Q: A phenylalanine sits among tyrosines and aliphatic side chains on the strands of this target, an RHS repeat domain-containing protein. What suits such a surface?

The target sequence is: MEEVRRNGSVAARYKYLADGTKLEVSDAMGCGFLYFGSLIYSKRGTIYAPESVGFTGGRIVCTSAGSEVLYHVTDYLGSVRVVADQDGRALEKINYYPFGKRWDAADLPISGNRYLFNGKEWQATGAVNLLDYGARMYDPNLGRWFVQDPEYQSANPYAFCYNNPVRFIDPDGKRILVWSDDEKKWYEWRQYFGKWGFYDSHNNLYKGNEEKFQK

The starting minibinder, 67 residues long, is: SSSRRRLLRDFLSIVMRLAMPLHEKGGSPEEVEELVDEAIREYLENPDDPEEIIKKIEKKYGVKFSQ

Structure prediction before any mutation:
Amino acid sequence: MEEVRRNGSVAARYKYLADGTKLEVSDAMGCGFLYFGSLIYSKRGTIYAPESVGFTGGRIVCTSAGSEVLYHVTDYLGSVRVVADQDGRALEKINYYPFGKRWDAADLPISGNRYLFNGKEWQATGAVNLLDYGARMYDPNLGRWFVQDPEYQSANPYAFCYNNPVRFIDPDGKRILVWSDDEKKWYEWRQYFGKWGFYDSHNNLYKGNEEKFQK
Amino acid sequence: SSSRRRLLRDFLSIVMRLAMPLHEKGGSPEEVEELVDEAIREYLENPDDPEEIIKKIEKKYGVKFSQ
């Protein structure tokens, strides 16, 4: 998707590499971000500067005073529940409805963190207000994958996570995994020797009730 | 506490500046994330000599902190 429209106007434009990797987002004023994986530059017209970079457990973010560490405490779905500073103090606590809409958070300062439900980046540029899963954008207020033009929705999107986002996750907008609470691990819907099923990383078949969610 | 916080910010700024040259020489996004992860781990283990951590990272990834 190379542009998002709101009320008939372009809210933001996206640039991608040939392989689908996000490179840039800009609003109508030319403000936004440039991406190199987890390394992000802020953009304001023709001026850009380092903004943040990810590491296991959080991000280094740039401020006018230098760089700071923000740690992310996540739940089993990968959703960021607490943002903490380098001293371990909670800057923000985040609660979600089951489909990822933010609940009213406690009275903590807003940390500037954009990584939220399922660890996905919230698209605030141009007030797009969607979560970027890579292959698709997700609207947590509707609990559905975003569709820009209903007249052209030839790819009818499935409901988000089989309408059960507490047991299922979609890592990139084109896969679906089921959580095994007994084993504390994920199984992915794919083929193994021509047979569809939920398989772990060792090709073991999940024996739960996943047959209810087959095509 | 003020000087310790400034030292951490200086270290993190240098880590960010090492990530950019790795990107420019064709390093992958995964390599950039590994560089940052390693720098943070090394700092947590031995925060007294961030310059040694920087040299170690520069040698391992073939990058130089520019200025």

A: Each trial tests binder mutations against the baseline, the best design so far. All structures and binding effects here are computed estimates, which only experiments could confirm.

Q: What happens with arginine 5 to methionine and glycine 27 to aspartate?

A: Arg5 lies in helix 1 and Gly27 in the following loop. Their contacts are unknown, since the starting design has no reliable placement on the target. The variant scores below the baseline. Its placement is also uncertain, so contacts cannot explain why.

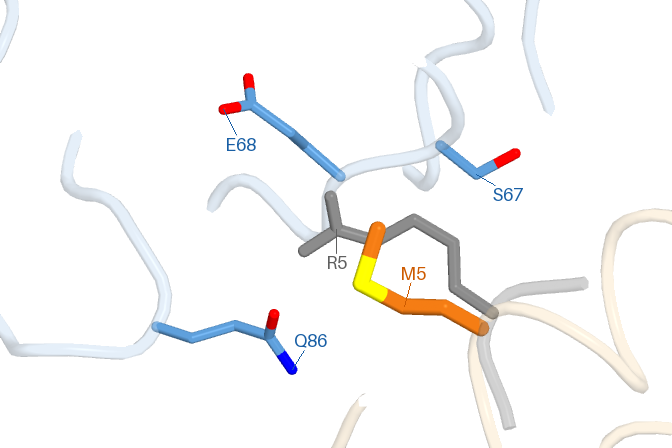
Arginine 5 to methionine near target Ser67, Glu68 and Gln86, with the old binder overlaid on the new pose, the old side chain gray, the new orange and target residues blue. The close-ups each come from a single predicted structure, whose polar contacts are dashed; some don't hold up in repeat predictions, and the text doesn't count them.

Q: And leucine 12 to lysine with histidine 23 to glutamate?

A: Both are in helix 1, with no dependable contacts. Predicted affinity is lower. The binding mode stays unresolved, though putting a charge in place of leucine may cost hydrophobic packing.

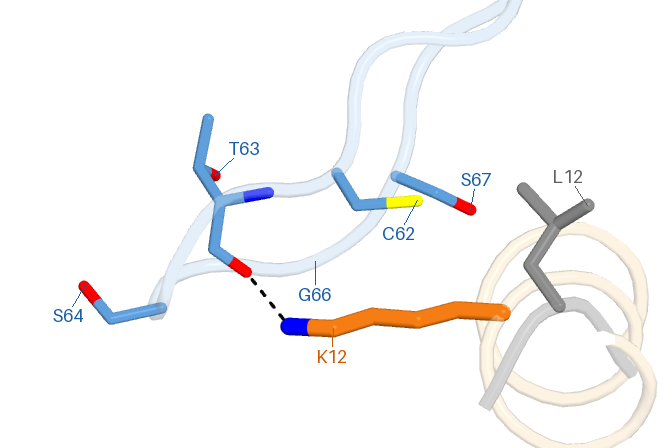
Leucine 12 to lysine near target Cys62, Ser64 and Ser67, with the old binder overlaid on the new pose.

Q: How about leucine 8 to glycine and arginine 9 to glutamate?

A: These helix 1 neighbors have no established partners, and changing them is predicted to be deleterious. No clear pose emerges, but the flexibility of glycine could weaken the helix.

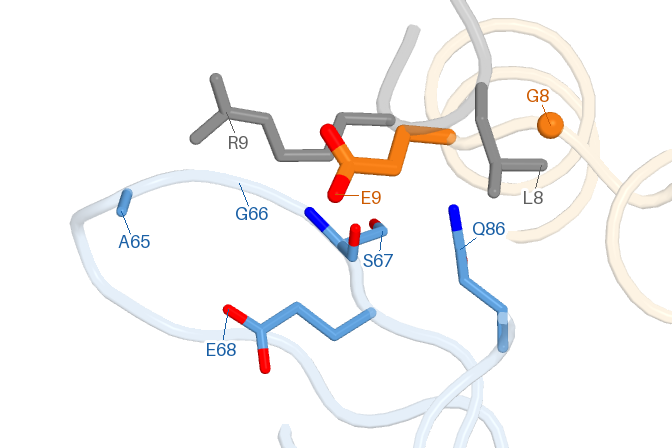
Leucine 8 to glycine and arginine 9 to glutamate near target Ala65, Ser67, Glu68 and Gln86.

Q: What of methionine 16 to glutamate with glutamate 33 to arginine?

A: Neither Met16 in helix 1 nor Glu33 in helix 2 can be assigned contacts. This pair scores below the baseline, and the modelled complex is too uncertain to supply a reason.

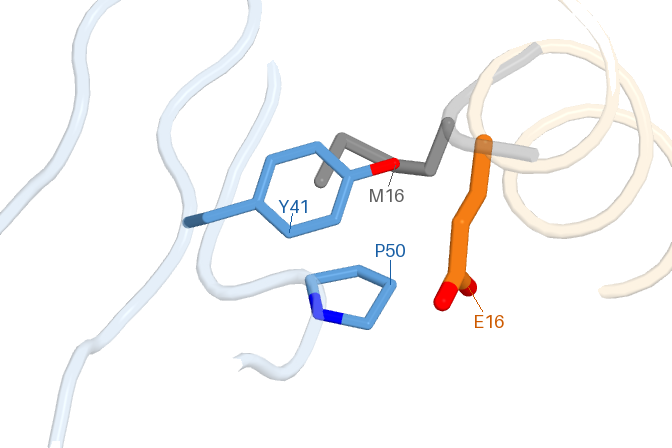
Methionine 16 to glutamate near target Tyr41 and Pro50, with the old binder overlaid on the new pose.

Q: And proline 29 to phenylalanine with isoleucine 40 to leucine?

A: Both belong to helix 2, their partners unknown. Predicted affinity is again lower, with no trustworthy interface to interpret. The starting design remains the baseline.

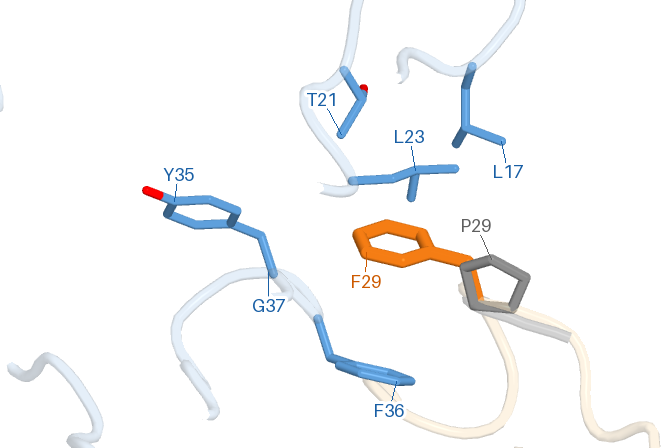
Proline 29 to phenylalanine near target Leu23, Tyr35 and Phe36, with the old binder overlaid on the new pose.

Q: What about methionine 20 to valine and isoleucine 40 to methionine?

A: Met20 in helix 1, like Ile40, has no defined contacts. The variant scores far above the baseline and replaces it. The binder now takes a definite position, with Val20 against target Pro50 and Met40 against target Phe55 and Ile60. Compact valine and flexible methionine plausibly fit these nonpolar patches, anchoring both helices, but their contributions cannot be separated.

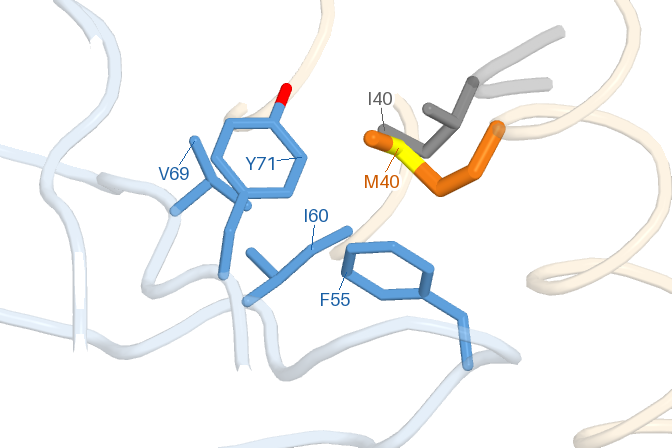
Isoleucine 40 to methionine among target Phe55, Ile60, Val69 and Tyr71.

Q: How do proline 29 to leucine and glutamate 33 to glutamine fare?

A: Pro29 rests on target Phe36, and Glu33 grazes target Ser38. The pair is predicted to be deleterious. Leu29 still meets Phe36, and Gln33 hydrogen-bonds to Ser38 and the backbone of target Gly54. However, binder Val20 leaves target Pro50, while binder His23 loses its packing with target Leu39 and its hydrogen bond to target Tyr41. The gains on helix 2 seem to come at the expense of helix 1.

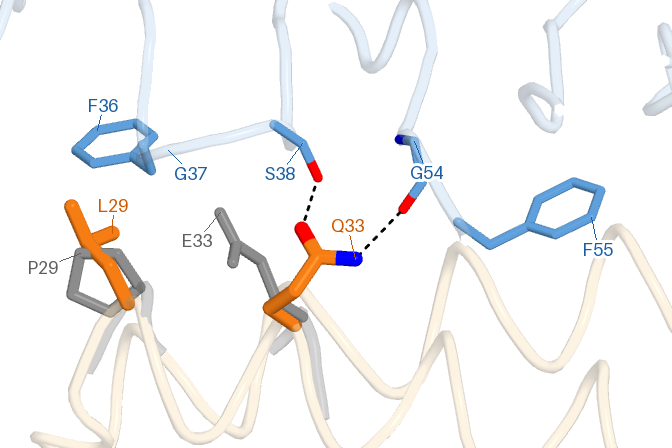
Proline 29 to leucine and glutamate 33 to glutamine near target Phe36, Ser38 and Gly54.

Q: And serine 13 to alanine with glycine 27 to leucine?

A: Ser13 in helix 1 brushes target Ser67, and Gly27 just reaches target Phe36. Predicted affinity is far lower, and the binder no longer docks reliably. Such light contacts hardly explain this, though the loop may need the backbone freedom of glycine.

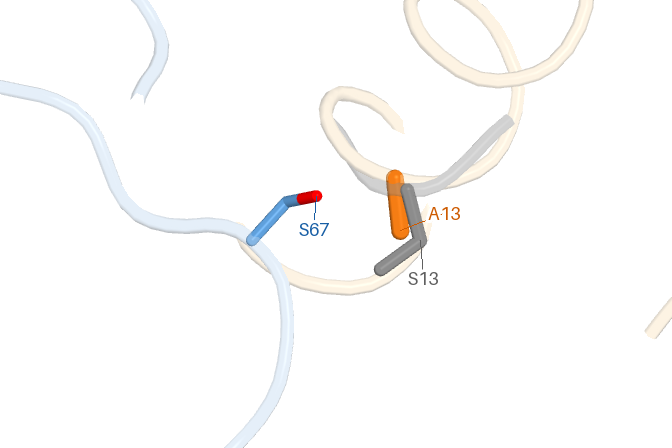
Serine 13 to alanine beside target Ser67, with the variant overlaid on the baseline pose.

Q: What comes of methionine 16 to leucine and aspartate 37 to asparagine?

A: Met16 lies against target Val53, Ile60 and Cys62. Asp37, in helix 2, contacts target Phe55 and hydrogen-bonds to the side chain and backbone of target Thr56. The change is predicted to be beneficial, and both mutations are kept. Leu16 touches target Pro50, Ser52, Val53 and Cys62, Asn37 preserves the aspartate's contacts, and binder Ala19 now reaches target Leu39. Leucine may seat the helix more snugly, and a neutral amide may be easier to bury beside Phe55. Either could account for the gain.

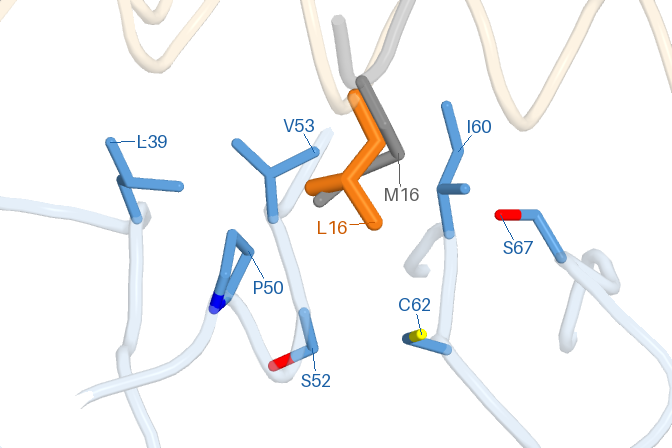
Methionine 16 to leucine among target Pro50, Ser52, Val53, Ile60 and Cys62.

Q: What about glutamate 42 to leucine and serine 66 to threonine?

A: Neither Glu42 in helix 2 nor Ser66 in the tail consistently touches the target. The variant scores below the baseline. The new residues make no lasting contact either. Binder Arg5 is no longer close to target Arg89, which should ease repulsion, so the contacts leave this result unexplained.

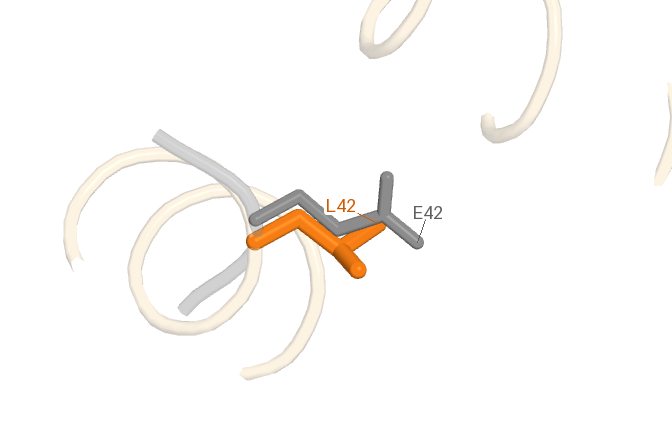
Glutamate 42 to leucine, with no target residue near enough to draw.

Q: And if serine 66 to threonine is paired with serine 28 to threonine?

A: Ser28, in the loop, skims target Phe36, while Ser66 has no regular partner. This combination is predicted to be neutral, and the baseline stands. Thr28 touches Phe36 just as lightly, and binder Ala19 loses target Leu39. Since both trials share Thr66, Leu42 is the likelier cause of the previous drop.

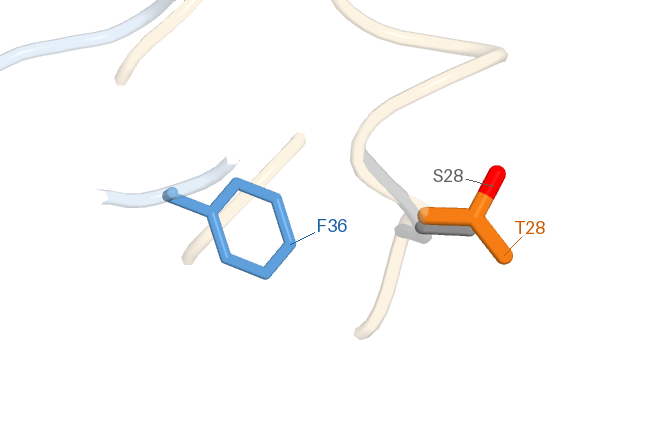
Serine 28 to threonine beside target Phe36.

Q: How about arginine 9 to alanine and proline 29 to tryptophan?

A: Arg9 lightly touches target Ala65, Ser67 and Glu68, and Pro29 sits on target Phe36. Predicted affinity is much lower, and the pose becomes uncertain. Phenylalanine, leucine and tryptophan at 29 all appear in losing variants, suggesting that proline suits the start of helix 2, although each comes with another mutation.

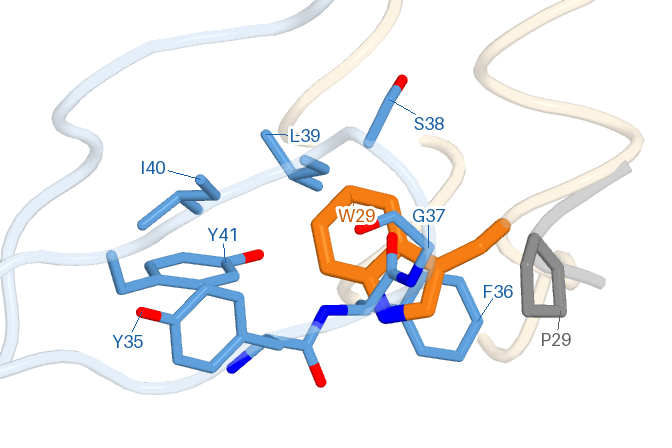
Proline 29 to tryptophan near target Phe36, Leu39 and Tyr41, with the variant overlaid on the baseline pose.

Q: What of serine 13 to tyrosine with histidine 23 to tryptophan?

A: Ser13 grazes target Ser67. His23 nestles against target Phe36, Leu39 and Tyr41, hydrogen-bonding to the tyrosine. The pair is predicted to be strongly deleterious, leaving no dependable pose. Tryptophan may be unable to reproduce histidine's fit and hydrogen bond, but the bulk of Tyr13 could also interfere.

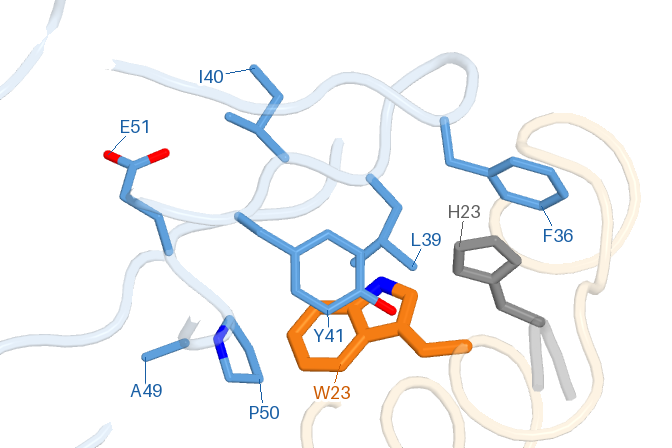
Histidine 23 to tryptophan near target Phe36, Leu39 and Tyr41, with the variant overlaid on the baseline pose.

Q: And arginine 5 to glutamine with leucine 44 to phenylalanine?

A: Arg5 forms a salt bridge with target Asp87, despite lying near target Arg89. Leu44, in helix 2, just reaches target Tyr71. The variant scores far below the baseline. Gln5 only brushes Asp87, while Phe44 presses against target Phe55 and Tyr71. Losing the salt bridge may outweigh the added packing, or the new ring may crowd the interface.

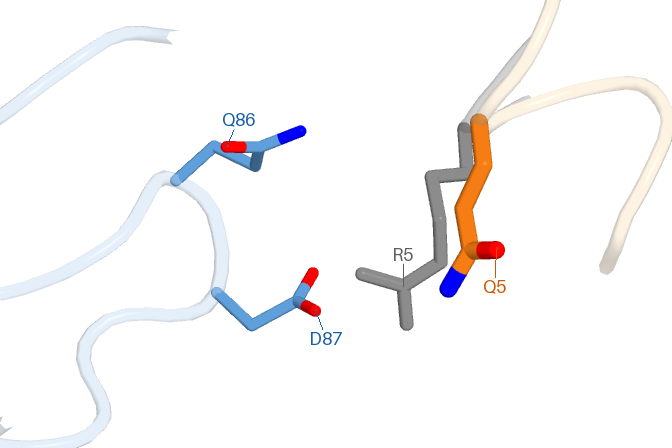
Arginine 5 to glutamine beside target Gln86 and Asp87.

Q: What happens with leucine 8 to phenylalanine and proline 50 to alanine?

A: Leu8 leans on target Gln86, and the binder's own Pro50, in helix 3, has no stable target contact. Predicted affinity is higher, so both mutations are carried forward. Phe8 keeps Gln86 and also reaches target Val69, while Ala50 stays off the interface. The ring's longer reach is a plausible cause, though Ala50 could help through the binder's fold.

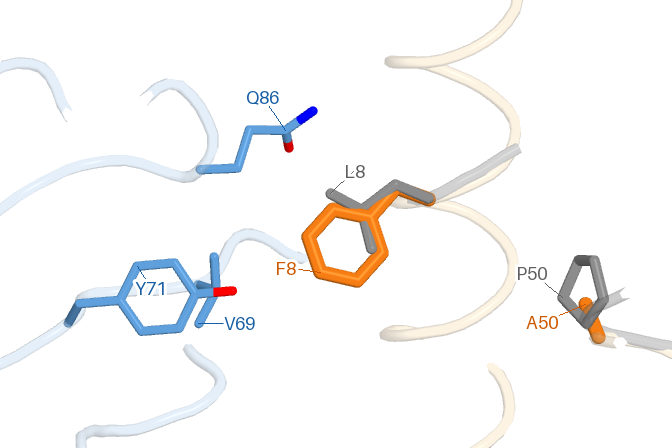
Leucine 8 to phenylalanine and proline 50 to alanine, with target Val69, Tyr71 and Gln86.

Q: Which design is best overall?

A: The one carrying Phe8, Leu16, Val20, Asn37, Met40 and Ala50. It scores far above the start and has a confidently modelled interface.

Its sequence is: SSSRRRLFRDFLSIVLRLAVPLHEKGGSPEEVEELVNEAMREYLENPDDAEEIIKKIEKKYGVKFSQ

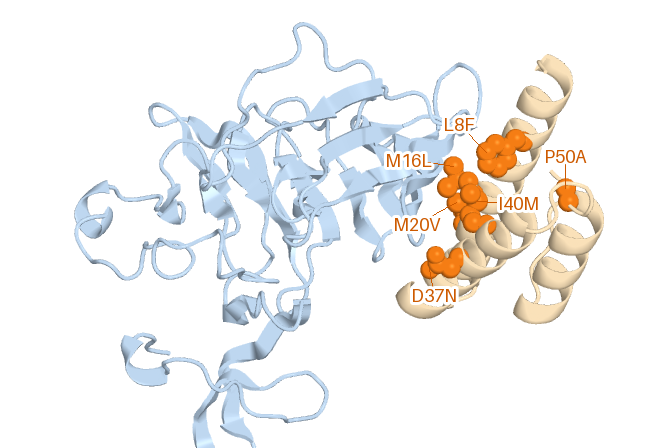
The final complex, with the target pale blue, the binder pale orange and side chains that differ from the start as orange spheres.

Q: So what does this target want from a binder?

A: The predictions favor two helices laying nonpolar side chains across the target's strands. On helix 1, aromatic Phe8 reaches target Val69, Leu12 and Val15 cover target Ile60, and aliphatic Leu16 and Val20 meet target Pro50. On helix 2, Pro29 and Val32 rest on target Phe36, Val36 on target Val53, and flexible Met40 on target Phe55 and Ile60.

Around that core they favor matched polar groups: positive Arg5 for target Asp87, small Ser13 for target Ser67, His23 for target Tyr41, and Asn37 for target Thr56.

Because the mutations come in pairs, the cautions are tentative. The predictions argue against charges at binder positions 12 and 16, glycine at 8, bulky replacements at 13, 23 or 29, and giving up Arg5 or Gly27. They also disfavor contacts gained on one helix at the cost of those on the other.